Researcher: The target is a TIGR00156 family protein from Enterobacteriaceae: MVSSVEQPGYVQGGFTGPAPTQTSVSQAKKQWDDAWVVLEGNIIRQVGHELYEFRDSSGTVYVDIDNKYWMGQTASPADKVHIEGEVDRDWDGIKIDVKNIRVMK

The starting nanobody, numbered sequentially along its chain, is: QVQLQESGGGLVQPGGSLRLSCAASGSISSFDTLGWYRQDPGKGRELVALISNGGSTIYAGSVKGRFTISRDNAKNTVYLEMSSLKPEDTAVYYCNARIYYGYLDYKKFWGQGTQVTVSS

Structure prediction before any mutation:
Amino acid sequence: MVSSVEQPGYVQGGFTGPAPTQTSVSQAKKQWDDAWVVLEGNIIRQVGHELYEFRDSSGTVYVDIDNKYWMGQTASPADKVHIEGEVDRDWDGIKIDVKNIRVMK
Amino acid sequence: QVQLQESGGGLVQPGGSLRLSCAASGSISSFDTLGWYRQDPGKGRELVALISNGGSTIYAGSVKGRFTISRDNAKNTVYLEMSSLKPEDTAVYYCNARIYYGYLDYKKFWGQGTQVTVSS
């Protein structure tokens, strides 16, 4: 019997079924509309009302972050962020509709 | 809070016609675009038709000449008149609205969907 501590990197415990996995910007751009994506990187500038440019090692993509999802957080371009949301692929372009953002300080 | 509610779906024979309606809880004149999308199970939503606040329209090639989008601001309703229906038009049809703040900087609003089934 293993002690009360699970080994890192093998099993996270609890739910073992399908779960969102971290993707990259380049992989997110290959997904169809409404696909859920999990990204980690930096918000490098604001380009519109609620529109930002997000960057990771694989590229850049526009992200739409409704003010309510910021939850009082702030991020500089140097702050790493974790974002989750849906691909919005439509007749006029692609962006990520962010539903959750966590600034990693 | 914007709510969109579709109606008018159903079962129809090939070659038949249907009129879909989408009622909005607020004034439809406040939206920059209104439109219809459709979706088969396990696939993404595809554009069917759009109408701008100024009345300009865009149609998917597969429905051009058969479907007509229109709007009635007094009734806060957008319509999709569908004619010459084919089995490949079978899908859930969703009403959509957008408010733009700039290029790619918009909010989308969706209805709940209405099923259209074209079957012999």

Every structure and binding outcome here comes from prediction, and nothing is measured.

The first variant makes R98→N and K108→G in the binder's CDR3. What happens?

Modeller: R98 forms salt bridges with target D90 and D92, and K108 with target D88 and D90. Computed binding goes down. The variant cannot be placed reliably, probably because it loses positive charge facing an acidic patch.

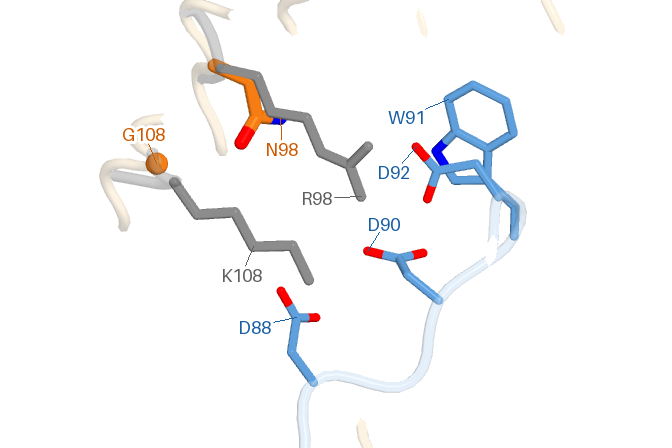
R98→N and K108→G overlaid on the earlier pose near target D88, D90 and D92, with old side chains gray, new ones orange and target residues blue. Only one of the repeated predictions is pictured each time, with dashes for its possible hydrogen bonds; the description keeps to bonds found in a majority of the models.

Researcher: And R98→H alone?

Modeller: This replaces the partner of target D90 and D92, and is predicted to be deleterious. The binding mode becomes uncertain. Histidine is shorter and mostly uncharged, so it probably cannot sustain the salt bridges.

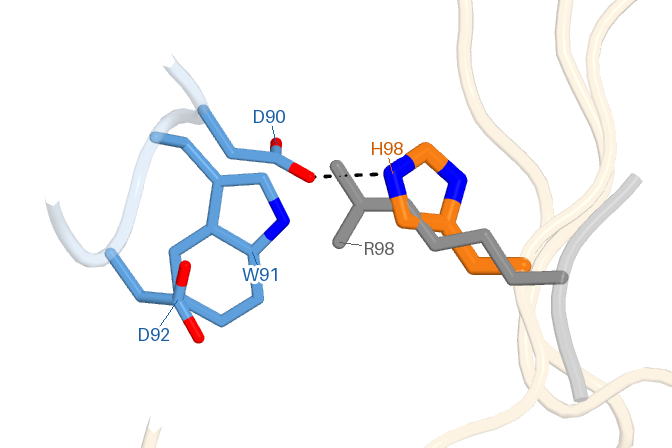
R98→H beside target D90, W91 and D92.

Researcher: What about Y101→W, also in CDR3?

Modeller: Y101 rests against H49 in a target loop. The substitution is predicted to be beneficial and enters the baseline. Tryptophan keeps that contact, and binder Y103 gains a hydrogen bond to the backbone of target D92. The larger ring may cover the histidine better.

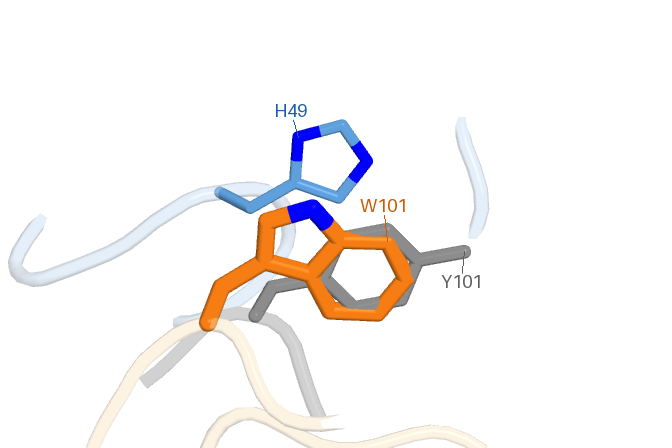
Y101→W beside target H49.

Researcher: Next, L34→M in CDR1 with Y103→R in CDR3?

Modeller: L34 has no consistent target contact, while Y103 has that backbone bond to target D92. Computed binding goes up, and both carry forward. M34 stays off the target, R103 only grazes target L51 and D92, and binder L104 loses its contact with D92. These contacts don't explain the gain, though positive charge may suit the acidic surface.

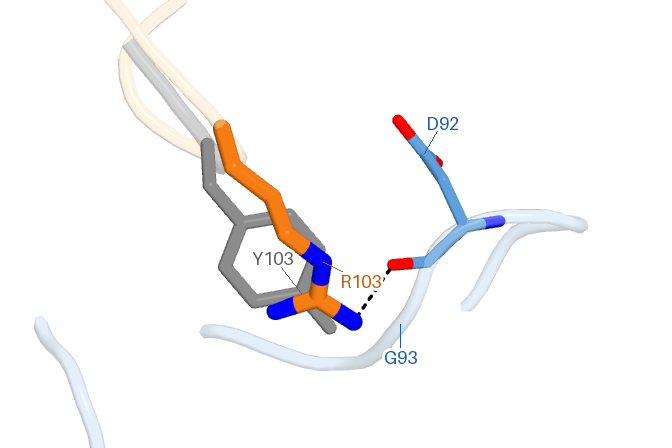
Y103→R near target D92 and G93.

Researcher: How does CDR3 take L104→R with K107→H?

Modeller: L104 lies against target Y62 and G93, with a backbone hydrogen bond to target K95. K107 pairs with target E50, D64 and D66. The variant is predicted to be strongly deleterious, with no dependable placement. Adding charge at a nonpolar contact or weakening the salt bridges could each be responsible.

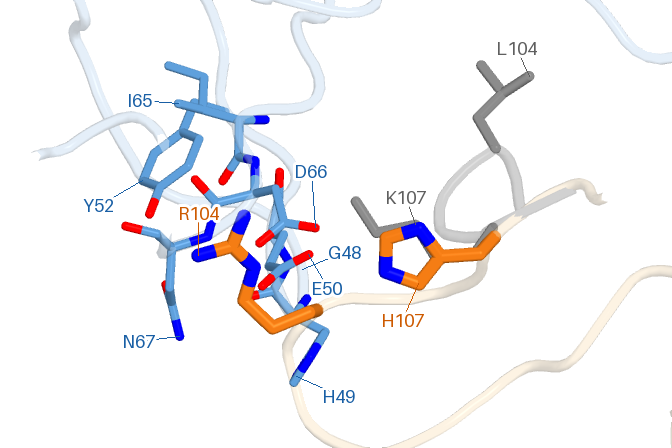
L104→R and K107→H overlaid on the earlier pose, with target H49, E50 and D66.

Researcher: Suppose we combine R103→E and D105→A.

Modeller: R103 brushes target L51 and D92. D105, in CDR3, nestles against target G48, H49 and L51 and hydrogen-bonds to the H49 backbone. Computed binding falls sharply, and the arrangement is unresolved. Alanine cannot make that side-chain bond, and glutamate may repel target D92.

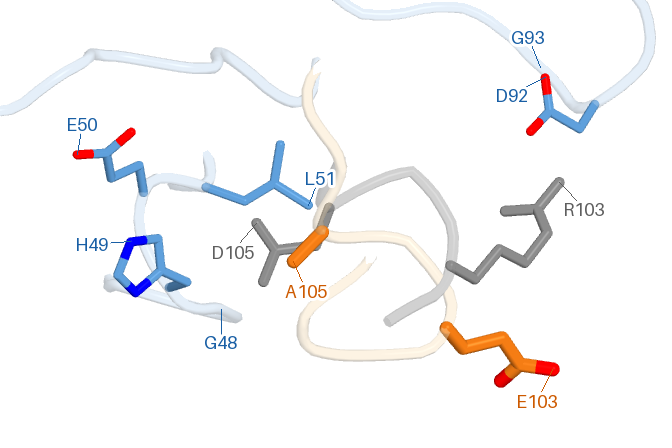
R103→E and D105→A overlaid on the earlier pose, near target H49, L51 and D92.

Researcher: What does D105→F do by itself?

Modeller: It replaces the aspartate bonded to the backbone of target H49, and is predicted to be strongly deleterious. No convincing complex emerges. The ring cannot supply that bond and may crowd the loop.

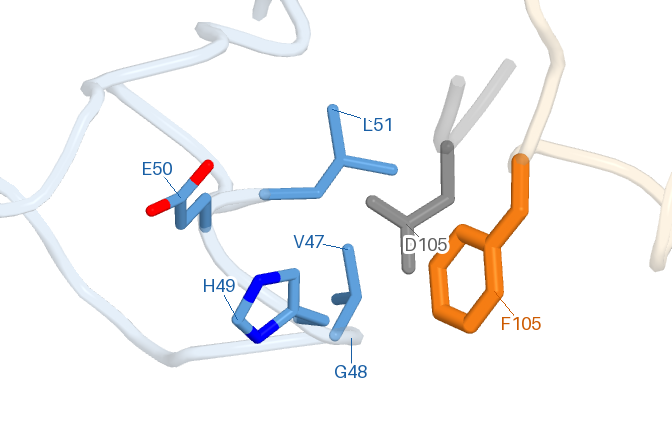
D105→F beside target G48, H49 and L51.

Researcher: And Y100→V with L104→V?

Modeller: Y100, in CDR3, skims target W91 and D92, while L104 meets target Y62 and G93. Computed binding goes down. V100 makes no lasting contact. V104 keeps the backbone bond and leans on target K95 but leaves Y62 and G93, while binder Y106 gains contact with target D88. Valine may be too short at 104, though the substitutions aren't separated.

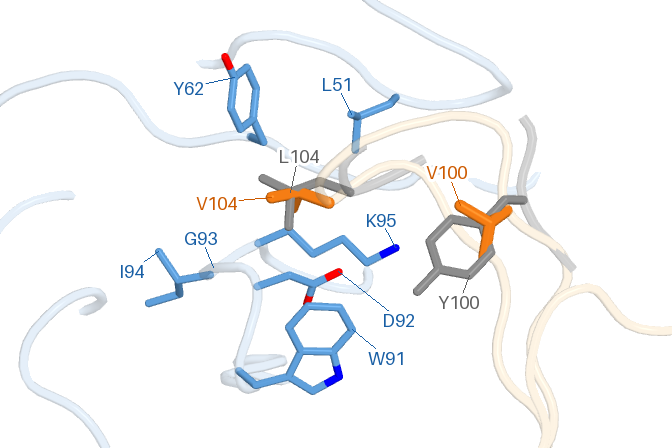
Y100→V and L104→V with target Y62, W91, G93 and K95.

Researcher: What of R98→Y with K107→R?

Modeller: R98 pairs with target D90 and D92, and K107 with target E50, D64 and D66. A large loss of binding is predicted, without a trustworthy structure. Position 107 stays positive, so the missing charge at 98 is the likelier cause, although arginine may also fit poorly.

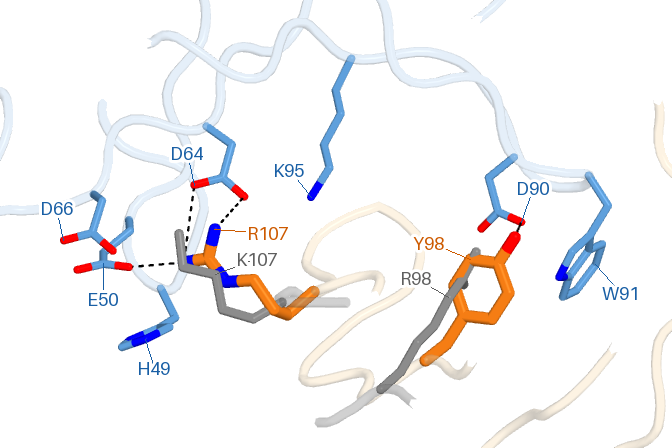
R98→Y and K107→R with target E50, D64, D66 and D90.

Researcher: Now S52→T in CDR2 with Y100→S?

Modeller: S52 has no regular target contact, and Y100 only skims target W91 and D92. The pair is predicted to be beneficial and joins the baseline. Neither new residue holds a contact, but binder R98 now rests against target W91. Removing the ring may make room for it, though the valine variant showed no such gain and T52 could contribute.

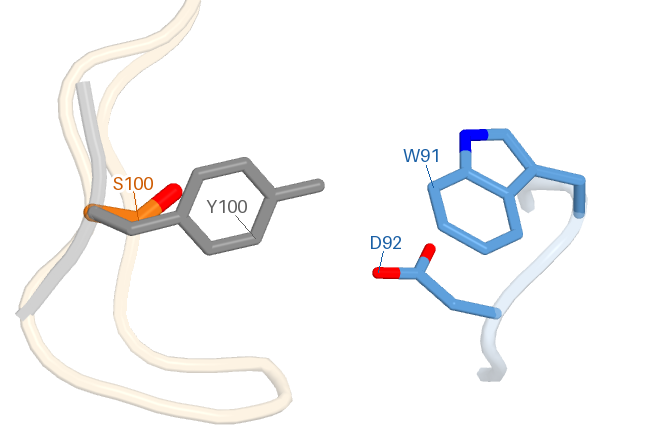
Y100→S near target W91 and D92.

Researcher: How about L50→E in CDR2 with L104→I?

Modeller: Binder L50 touches target W91, and L104 sits against target Y62 and G93. Computed binding drops steeply, and the position on the target is unclear. Glutamate probably suits the tryptophan and its acidic neighbours badly, while isoleucine's branching may alter the fit.

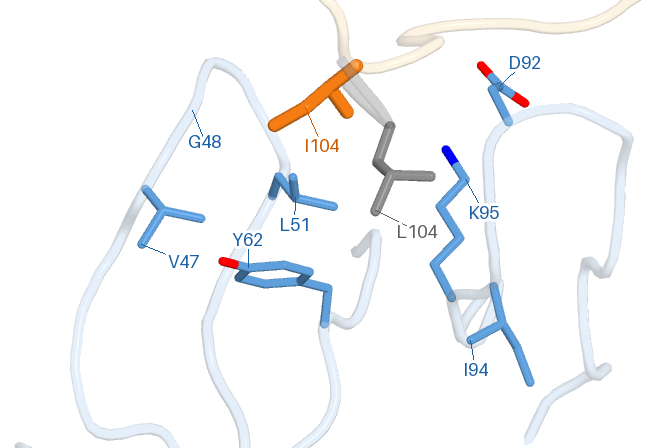
L104→I overlaid on the earlier pose, near target L51, Y62 and K95.

Researcher: And K107→A with K108→R?

Modeller: In this baseline K107 forms a salt bridge with target E50, and K108 with target D88 and D90. The variant is predicted to be strongly deleterious and has no reliable placement. Alanine gives up a charge pair, and arginine's broader tip may not stand in for lysine.

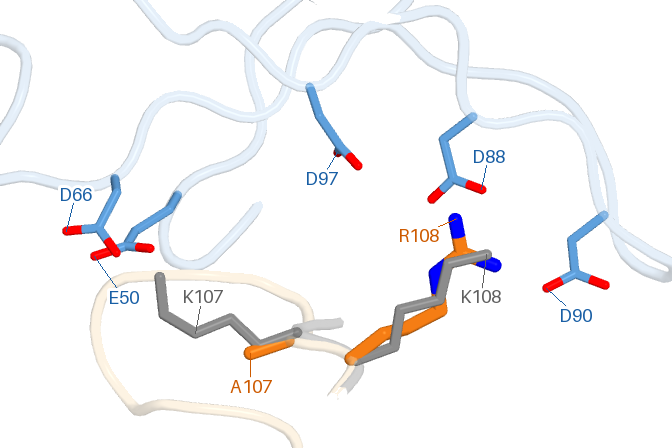
K107→A and K108→R overlaid on the earlier pose, near target E50, D88 and D90.

Researcher: What happens with D105→V and K108→H?

Modeller: D105 now hydrogen-bonds to the backbone of target H49 and E50, while K108 pairs with target D88 and D90. Computed binding goes far down, leaving the complex ill-defined. Both polar anchors are probably compromised.

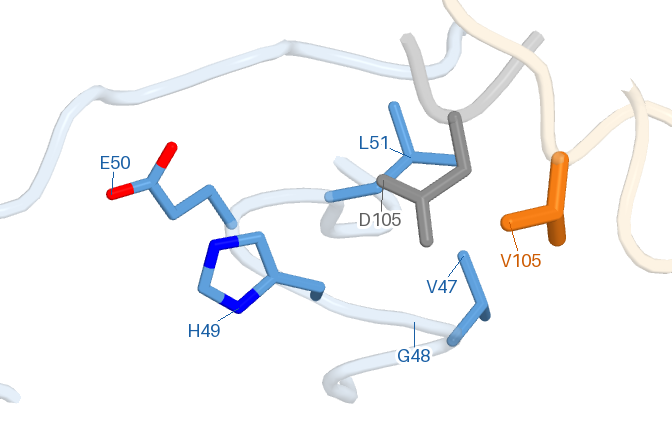
D105→V beside target H49, E50 and L51.

Researcher: What about D105→E alone?

Modeller: The aspartate fits against target G48, H49 and L51 and bonds to the loop's backbone. Lengthening it is predicted to be strongly deleterious. Glutamate keeps those contacts, and binder R45 gains a salt bridge with target D34. However, binder W101 leaves target H49, and binder Y106 loses its backbone bond to target K95. The extra carbon probably pushes CDR3 out of position.

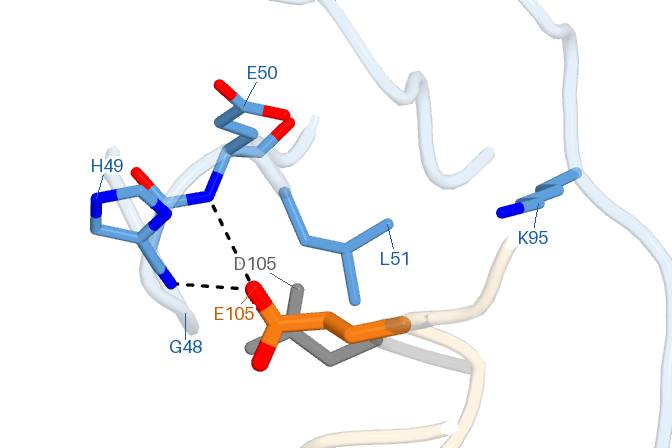
D105→E with target H49, E50, L51 and K95.

Researcher: And D105→T with K107→Y?

Modeller: Both originals engage target E50, D105 through that residue's backbone and K107 through a salt bridge. Computed binding falls a long way, and no clear arrangement appears. Threonine may not reproduce the carboxylate's bonds, and tyrosine lacks the positive charge.

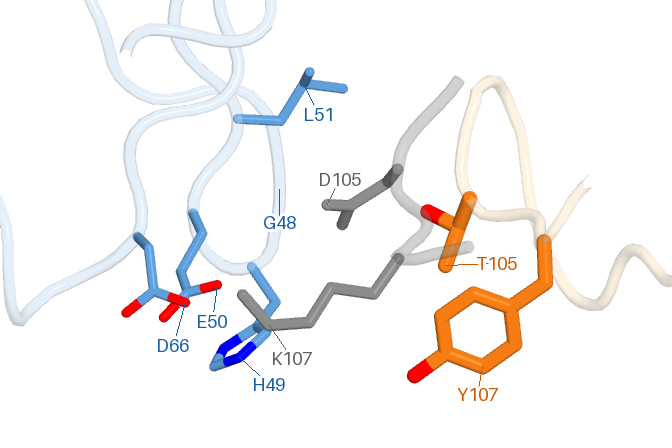
D105→T and K107→Y near target H49, E50 and D66.

Researcher: How does L104→E fare with D105→F?

Modeller: These neighbours touch target Y62 and G93, and target G48, H49 and L51, respectively. The pair is predicted to be strongly deleterious, with an uncertain structure. Phenylalanine alone was already very costly in the predictions, so this says little about glutamate.

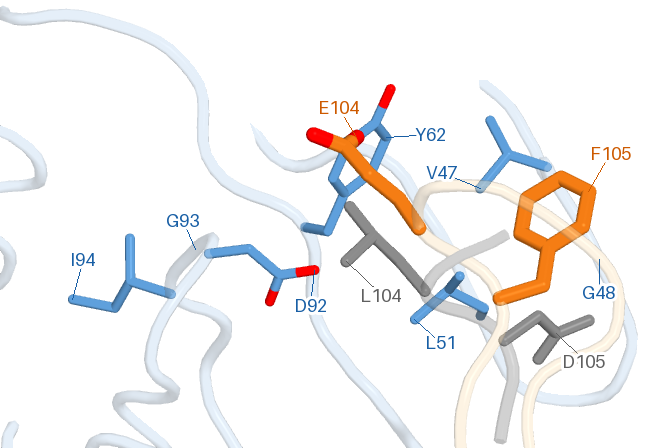
L104→E and D105→F with target G48, L51, Y62 and G93.

Researcher: What about L104→H by itself?

Modeller: Leucine contacts target Y62 and G93 and bonds through its backbone to target K95. Computed binding goes down sharply. Histidine retains only the Y62 contact. The flat, polar ring probably fits differently and shifts the backbone away from the target strand.

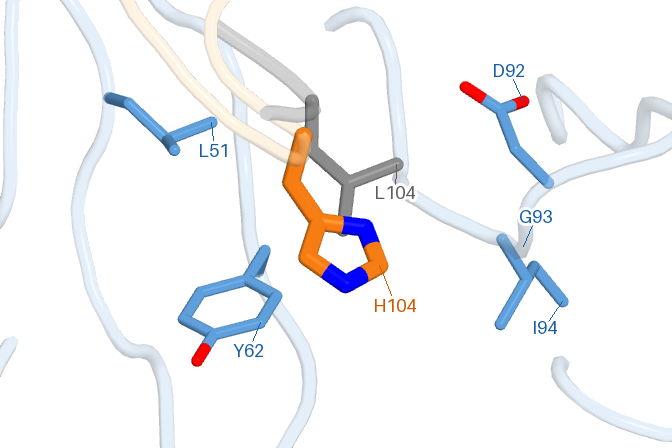
L104→H beside target Y62, G93 and I94.

Researcher: And D105→L?

Modeller: This replaces the residue bonded to the backbone of target H49 and E50. It is predicted to be strongly deleterious, and the variant cannot be placed with confidence. Leucine is roughly aspartate's shape but nonpolar, which suggests that filling the space is not enough.

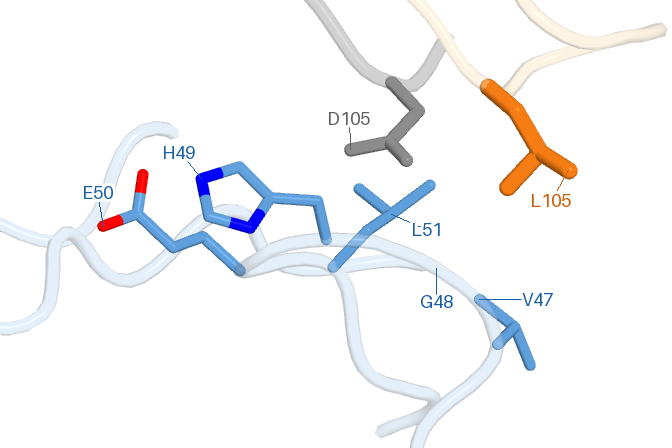
D105→L beside target G48, H49, E50 and L51.

Researcher: Which design comes out best overall?

Modeller: The baseline carrying L34→M, S52→T, Y100→S, Y101→W and Y103→R. Its predicted binding is far better than the starting design's, with moderate confidence in the interface. Its sequence is: QVQLQESGGGLVQPGGSLRLSCAASGSISSFDTMGWYRQDPGKGRELVALITNGGSTIYAGSVKGRFTISRDNAKNTVYLEMSSLKPEDTAVYYCNARISWGRLDYKKFWGQGTQVTVSS

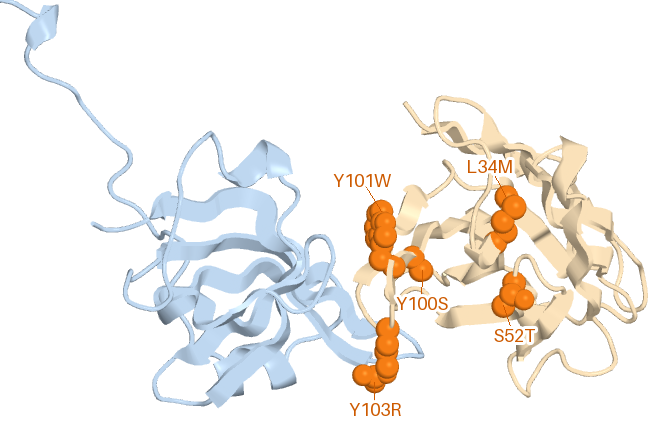
The whole final complex, with the target pale blue, the binder pale orange and side chains that differ from the start as orange spheres.

Researcher: What does this target want from a binder?

Modeller: The predictions favor a CDR3 that offers positive charge to the target's acidic residues: R98 to D90 and D92, K107 to E50, and K108 to D88 and D90. The evidence is clearest for R98, since neither lysine is changed alone.

They also favor a precise fit in the middle of CDR3. That means leucine at 104 against target Y62 and G93, and aspartate at 105 bonded to the backbone of target H49 and E50. Binder Y106 bonds to target D88 and K95, and framework Y37 to target D90, while binder L47 and L50 give target W91 nonpolar partners. Their individual contributions are untested.

Predicted gains come around this core, from tryptophan at 101 against target H49 and, each within a pair of substitutions, serine at 100 and arginine at 103. The predictions argue against removing the positive anchors, replacing L104, or making 105 either nonpolar or longer, even with its charge preserved.